# Fitting a minibinder to uracil-DNA glycosylase

The target, uracil-DNA glycosylase from Micrococcaceae, presents aromatic rings and aliphatic side chains interspersed with charged and polar groups. A helical minibinder of 86 residues faces the problem of covering the greasy patches without leaving buried polar atoms unpaired. All structures and effects described here are computed predictions, not measurements.

Target sequence: MHSVDECRIVSLFSNTGEASPRGYVWAGDDAAATRLLGLQYQLGLRPEWIMPWNAYPWFTPGEANGKLTPEQLHAGLKPLLTFLKTVPRVSAIVAHGTEANRLAQMLLKTDNPLIWRRGLKVYKARALHGRAFAGSKERQTEWLIEMGRAYADAMARAGLQAGRA

Starting binder: GLEEAFKEFERFVERALRRSNSDTKDKIDGLELQVKVYYKVYKDFREEIRDSDDEDDLDRLNFYENYIKNMIKGFVKFIRELLKDQ

A model of the two together, with the target as the first chain:
């Protein structure tokens, strides 16, 4: 029923997370997906507007800590460009964490018409994996405000309004 | 529903892997893992609320289902592009 042509926002993450061989057991990735889906629902986003993507989309055993080498970041660029062709209306990226933001900034610097013609914008947010969201109540509140602002900016960039407006 | 869409995705992945070089296989495996993670989150939430008549619980489950269906569609399109380009 829904078309990928309605997707306007990509939620960009670094990789499969800290449990790379143990990623088969779902634990760390479950928490990140749960936080993402819950946040986006609470913000009033429609599911057809958003899609997740990893900056390093390969399965690679042993790469558990969410960090990416310069080589891995570069290797992620072409797959991200290919993915953006399949979602032609995406005009905003919310980059969750430092590594995702690094790839997104590399993407913006490519002299590629797919990027410039869309006016693609990048908004940084906190990483959602593992213990990235563990902290004091004050810190968690700050992180939620930052994420809410990032998605509000992405929605505004894409011309979207929350379903409860 | 989503169970059907997920089974079709798994069959698609199996076929795609047979046509893939090693680099393409690694990307497909990563995408399949992502879909499986989100599908597990959906199944766990569905079980958690199985007896709920709260409209917010039902709306949230519907959001998860549609999100994952759309993710599958996008990932299938990406995999088709990979196969063309290898």
């Amino acid at each position: 029923m829904h078309s990928v042509d309605e997707c306007r926002i990509v939620s960009l993450f670094s990789n499969t997370g800290e449990a790379s061989p143990r990623g088969y057991v779902w634990a760390g990735d479950d928490a990140a997906a749960t936080r993402l889906l819950g946040l986006q629902y609470q913000l009033g986003l429609r599911p057809e507007w958003i899609m997740p993507w990893n900056a390093y989309p390969w399965f690679t055993p042993g790469e558990a800590n969410g960090k990416l080498t310069p080589e891995q970041l570069h290797a992620g660029l072409k797959p991200l460009l290919t993915f953006l062709k399949t979602v032609p209306r995406v005009s905003a990226i919310v980059a969750h964490g430092t590594e995702a933001n690094r790839l997104a900034q590399m993407l913006l610097k490519t002299d590629n018409p797919l990027i410039w013609r869309r006016g693609l914008k990048v908004y940084k947010a906190r990483a959602l994996h593992g213990r990235a969201f563990a902290g004091s109540k004050e810190r968690q509140t700050e992180w939620l405000i930052e994420m809410g602002r990032a998605y509000a900016d992405a929605m505004a960039r894409a011309g979207l309004q929350a379903g409860r407006a | 529903g989503l169970e059907e869409a997920f089974k079709e995705f798994e069959r698609f992945v199996e076929r795609a892997l047979r046509r893939s070089n090693s680099d393409t296989k690694d990307k497909i495996d990563g995408l399949e893992l992502q879909v499986k993670v989100y599908y597990k989150v959906y199944k766990d939430f569905r079980e958690e609320i199985r007896d709920s008549d709260d409209e917010d619980d039902l709306d949230r489950l519907n959001f998860y289902e549609n999100y994952i269906k759309n993710m599958i569609k996008g990932f299938v399109k990406f995999i088709r592009e990979l196969l063309k380009d290898q």

Each variant is made from the running best and compared with it.

## Variant 1

Problem: With leucine 31 to valine and glutamate 81 to aspartate, is the binder predicted to be better?

Solution: No, far worse. Val31 in helix 2 still meets target Trp53, but Asp81 in helix 3 leaves target Thr82 and only grazes Thr86. A backbone hydrogen bond from binder Asp26 to target Phe59 also disappears. Shorter side chains may loosen the fit.

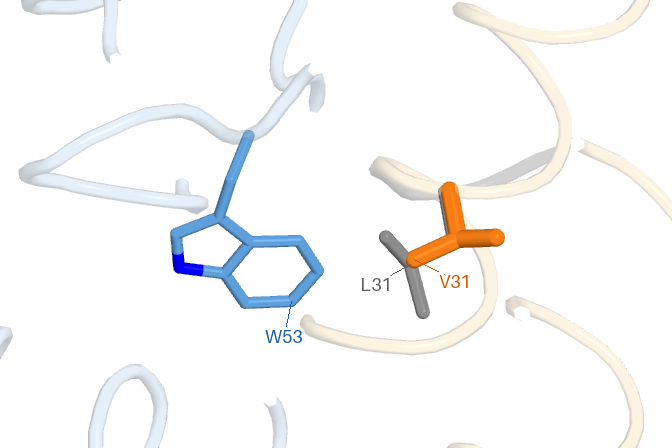
Leucine 31 to valine beside target Trp53, with the old side chain gray, the new one orange and target residues blue. Here and below, any dashes link polar atoms that lie close in one sampled model; the text counts only contacts that most of the models share.

## Variant 2

Problem: In which direction do arginine 60 to histidine and asparagine 70 to histidine push predicted binding?

Solution: It stays about level. In helix 3, His60 keeps arginine's contact with target Tyr41. His70 adds target Val4 and Met51 and hydrogen-bonds to the backbone of Glu48, already a neighbor. These extra contacts bring no net benefit, and neither edit is kept.

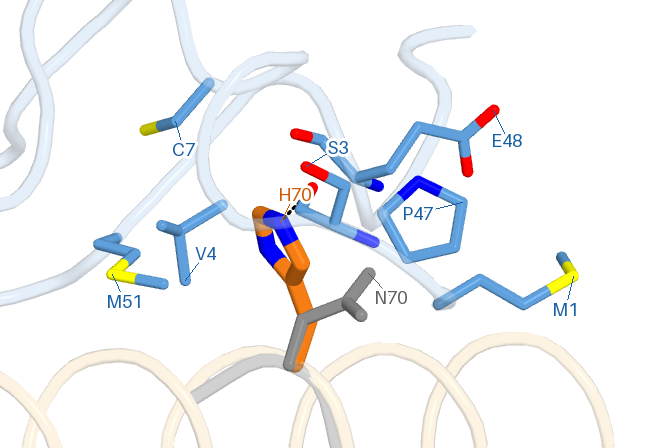
Asparagine 70 to histidine near target Val4, Glu48 and Met51.

## Variant 3

Problem: Do tyrosine 38 to arginine and lysine 40 to tyrosine leave predicted affinity intact?

Solution: No, it drops sharply. In helix 2, Tyr38 lies against target Ala33, Leu36, Leu37 and Pro52, while Lys40 forms a salt bridge with target Asp30. The variant docks differently, with Arg38 at target Trp53 and the Pro52 backbone, and Tyr40 brushing Thr86. A charge probably suits that nonpolar patch poorly, though the lost salt bridge could matter too.

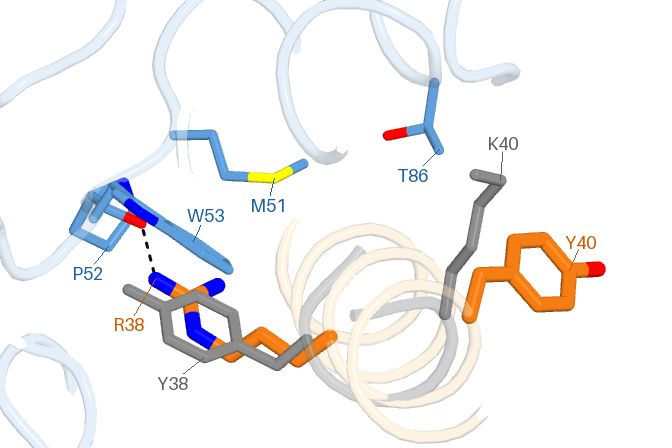
Tyrosine 38 to arginine and lysine 40 to tyrosine near target Pro52, Trp53 and Thr86, with the old binder laid onto the new pose.

## Variant 4

Problem: Say we introduce lysine 27 to serine and phenylalanine 63 to glutamate. Gain, loss or no real change in predicted binding?

Solution: A large loss. Ser27 in helix 2 hydrogen-bonds to target Trp58, where lysine simply rests. Phe63 in helix 3 spans target Gln40, Tyr41, Arg46 and Pro47, but glutamate retains only Tyr41, and the pose shifts. A carboxylate seems a poor substitute for the broad ring.

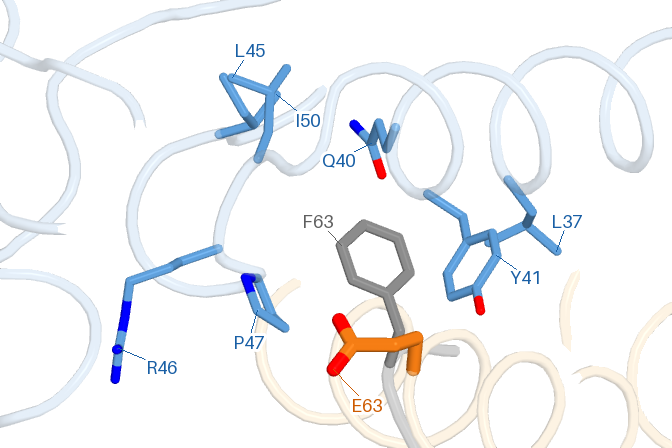
Phenylalanine 63 to glutamate among target Gln40, Tyr41, Arg46 and Pro47.

## Variant 5

Problem: Do lysine 77 to glutamate and phenylalanine 78 to leucine make a better predicted binder?

Solution: No, a far worse one. In helix 3, Lys77 touches target Val4 and hydrogen-bonds to the Thr86 backbone. Glutamate, unable to donate that bond, finds no lasting partner. Leu78 keeps target Trp53, Thr82 and Phe83 but loses Pro79.

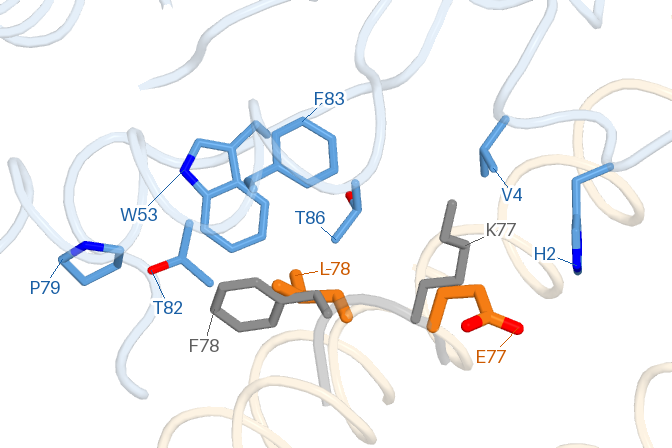
Lysine 77 to glutamate and phenylalanine 78 to leucine near target Val4, Trp53, Phe83 and Thr86.

## Variant 6

Problem: Which way does predicted binding move with phenylalanine 63 to leucine and tyrosine 64 to lysine?

Solution: Steeply downward. Leu63 loses target Arg46, while Lys64 inherits tyrosine's contact with target Leu37. Binder Asp56 and Asp59 no longer nestle against target Tyr41. Removing neighboring rings plausibly thins the packing along helix 3.

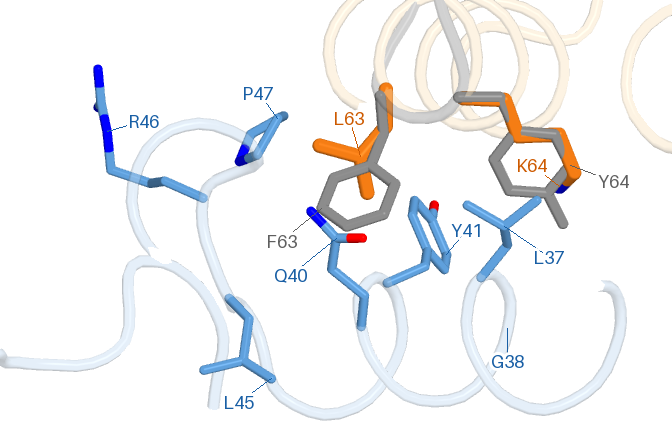
Phenylalanine 63 to leucine and tyrosine 64 to lysine beside target Leu37, Tyr41 and Arg46.

## Variant 7

Problem: Does predicted affinity survive lysine 77 to leucine and phenylalanine 78 to leucine?

Solution: No, it falls heavily. Leu77 touches target Thr86 without the hydrogen bond, and Leu78 retains only target Trp53. Position 77 is now neutral, so an added negative charge cannot explain both this result and variant 5. Both lack the lysine and the ring, whose contributions remain entangled.

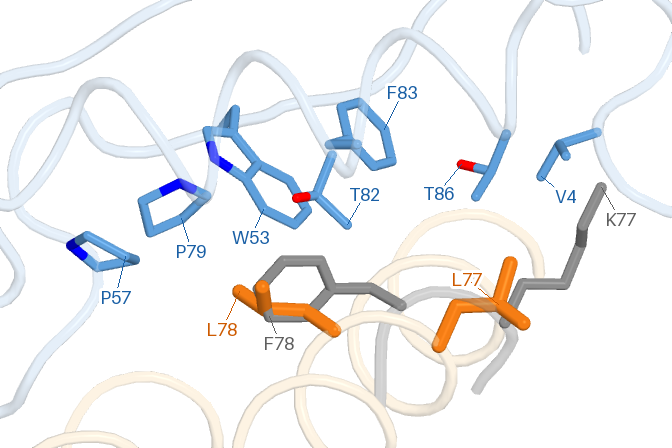
Lysine 77 to leucine and phenylalanine 78 to leucine near target Trp53, Pro79, Phe83 and Thr86.

## Variant 8

Problem: Suppose we make glutamine 34 to methionine and aspartate 85 to glutamate. Is a gain, a loss or no real change expected?

Solution: A gain. Gln34 in helix 2 hardly reaches target Asn54, whereas flexible, nonpolar methionine settles against it and Pro52. In helix 3, Asp85 has no stable partner, but the longer glutamate hydrogen-bonds to target Thr82. Either edit could be responsible, and both enter the running best.

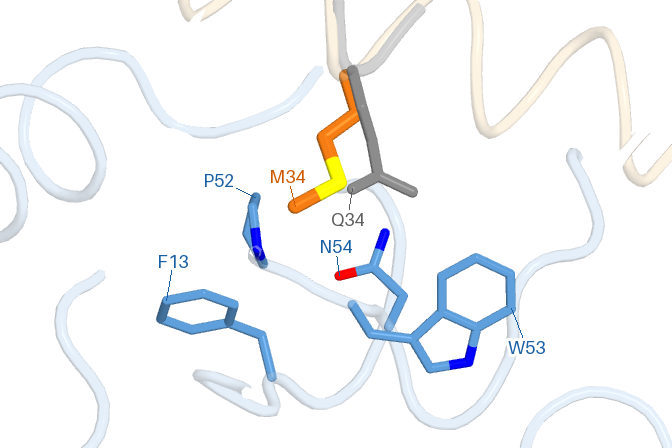
Glutamine 34 to methionine beside target Pro52 and Asn54.

## Variant 9

Problem: Is the variant with aspartate 56 to tyrosine and tyrosine 64 to leucine predicted to bind better?

Solution: No, far worse. In the running best, Asp56 in helix 3 hydrogen-bonds with target Tyr41, and Tyr64 covers target Leu37. The variant cannot be placed reliably, so its contacts are unknown and disruption of this region is only a guess.

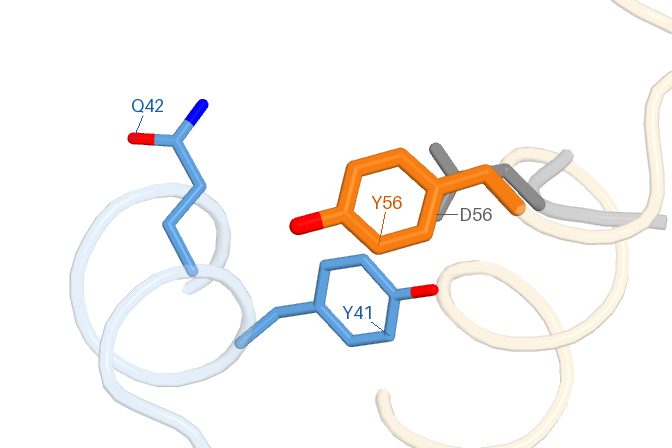
Aspartate 56 to tyrosine near target Tyr41 and Gln42, with the variant laid onto the earlier design's pose.

## Variant 10

Problem: Where do aspartate 23 to glutamate and lysine 73 to leucine take predicted binding?

Solution: Nowhere much. Glu23 in helix 2 gives up aspartate's hydrogen bond to target Trp58. Leu73 in helix 3 meets target His2, where lysine only skims Val4. Gains and losses may cancel, and the running best stands.

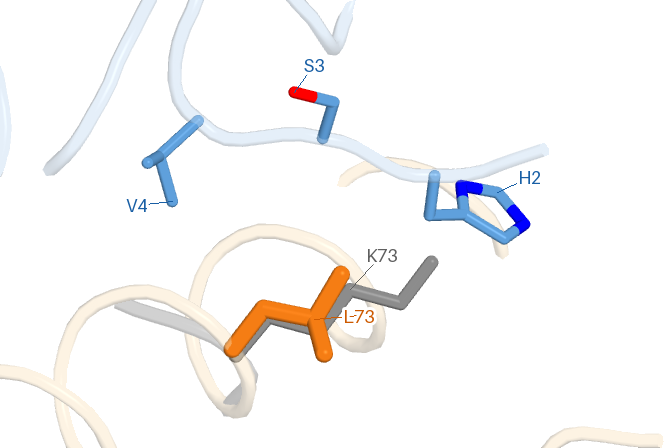
Lysine 73 to leucine near target His2 and Val4.

## Variant 11

Problem: Is predicted affinity preserved after aspartate 56 to asparagine and phenylalanine 63 to leucine?

Solution: No, it drops. Despite its similar size, Asn56 loses the hydrogen bonds to target Tyr41, perhaps because an amide is a weaker acceptor than a carboxylate. Leu63 keeps target Tyr41 and Pro47 but loses Gln40 and Arg46, again covering less than phenylalanine.

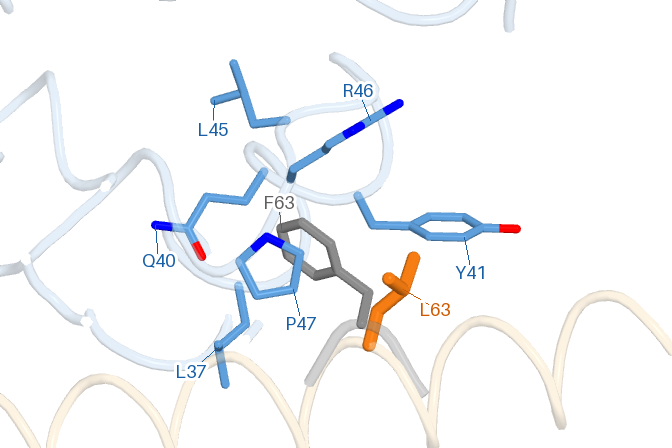
Phenylalanine 63 to leucine among target Gln40, Tyr41, Arg46 and Pro47.

## Variant 12

Problem: Say we combine tyrosine 64 to lysine with asparagine 66 to histidine. Predicted gain, loss or no real change?

Solution: A large loss. The original helix 3 residues touch target Leu37 and Pro47, respectively. No trustworthy placement emerges for the variant, so contacts cannot explain the result. Every replacement of Tyr64 so far accompanies a large loss, but always alongside another edit.

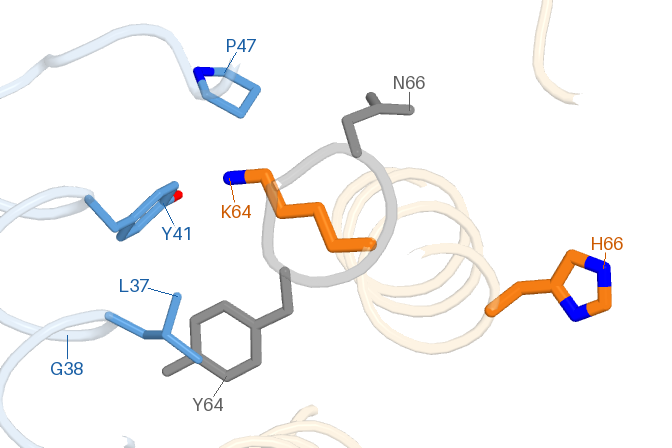
Tyrosine 64 to lysine and asparagine 66 to histidine near target Leu37 and Pro47, with the variant laid onto the earlier design's pose.

## Variant 13

Problem: Do glycine 30 to asparagine and leucine 33 to serine yield a better predicted binder?

Solution: Yes. In helix 2, Gly30 scarcely reaches the target's loops, whereas asparagine hydrogen-bonds to Thr16 and fits against Pro57, Trp58 and Phe59. Ser33 gives up leucine's contacts with target Thr16 and Val25, keeps Phe59 and hydrogen-bonds to the Gly23 backbone. Small polar side chains appear to suit these loops, and both edits join the running best.

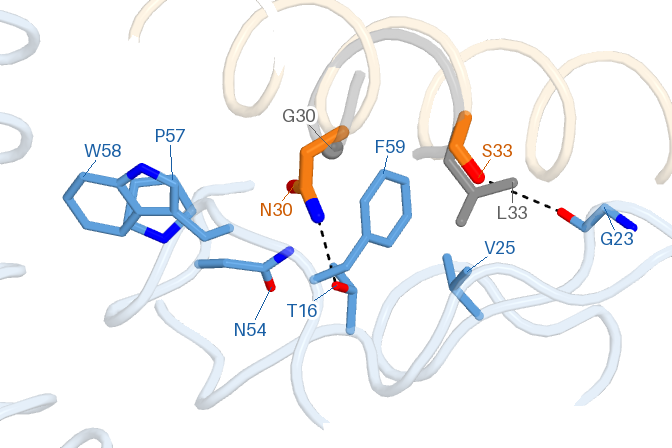
Glycine 30 to asparagine and leucine 33 to serine near target Thr16, Gly23, Trp58 and Phe59.

## Variant 14

Problem: In which direction is binding expected to move with asparagine 70 to phenylalanine and phenylalanine 75 to tyrosine?

Solution: It stays roughly put. In helix 3, Phe70 extends beyond target Glu48 to Met51 and the target's N-terminal segment. Tyr75 keeps target Trp53, adds Met51 and Phe83, and hydrogen-bonds to the Pro52 backbone. The contacts do not reveal why this brings no gain. Neither edit is kept.

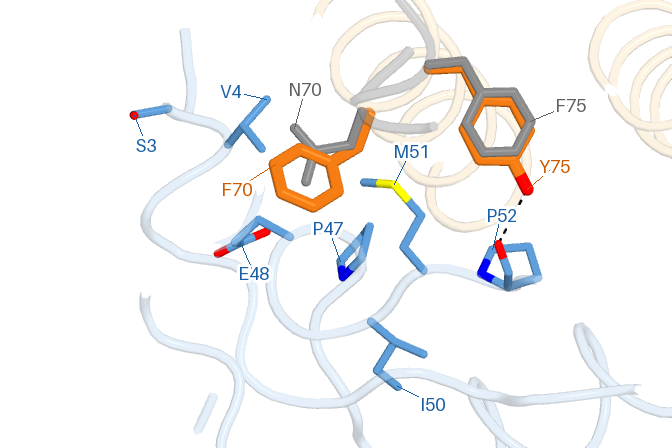
Asparagine 70 to phenylalanine and phenylalanine 75 to tyrosine near target Val4, Glu48, Met51 and Pro52.

## Variant 15

Problem: Do tyrosine 38 to tryptophan and valine 41 to histidine leave modelled affinity intact?

Solution: No, it drops. In helix 2, Trp38 gains target Trp26 but loses Leu36, while His41 hydrogen-bonds to target Asp30 and trades Thr34 for Ala33. Binder Asp56 loses its backbone hydrogen bond to target Tyr41, suggesting that the added bulk disturbs the fit.

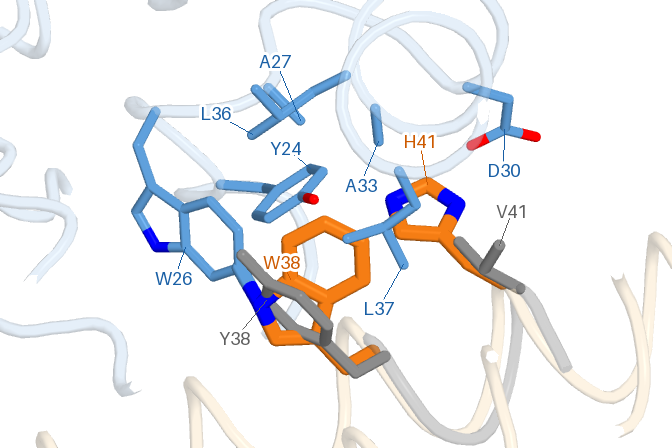
Tyrosine 38 to tryptophan and valine 41 to histidine near target Trp26, Asp30, Ala33 and Leu37.

## What the target wants

The best design overall is variant 13, carrying glycine 30 to asparagine, leucine 33 to serine, glutamine 34 to methionine and aspartate 85 to glutamate. It is predicted to bind far better than the start, with a confidently modelled interface.

Final binder: GLEEAFKEFERFVERALRRSNSDTKDKIDNLESMVKVYYKVYKDFREEIRDSDDEDDLDRLNFYENYIKNMIKGFVKFIRELLKEQ

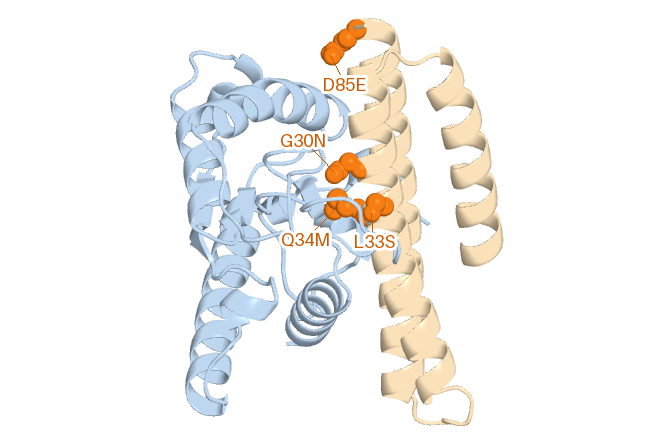
The whole final complex, with the target pale blue, the binder pale orange and side chains that differ from the start as orange spheres.

Because every variant pairs edits, individual preferences are inferences. The predictions favor aromatic binder residues on the target's nonpolar patches: Tyr38 and Tyr64 at Leu37, Phe63 between Tyr41 and Pro47, and Phe78 against Trp53 and Phe83. Binder Met34 adds flexible cover over target Pro52.

They also favor polar groups with matched partners. Binder Asn30 and Ser33 hydrogen-bond to the target's loops, Lys40 pairs with target Asp30, Asp56 with target Tyr41, and Lys77 with the target's Thr86 backbone. Binder Glu85 reaches target Thr82 and, in the final model, forms a salt bridge with target Lys85.

The predictions discourage replacing those rings with smaller or charged side chains, shortening binder positions 31 and 81 together, and enlarging 38 and 41 together. Binder positions 23, 60, 70, 73 and 75 tolerate the substitutions tried, but the extra contacts made there bring no clear predicted gain.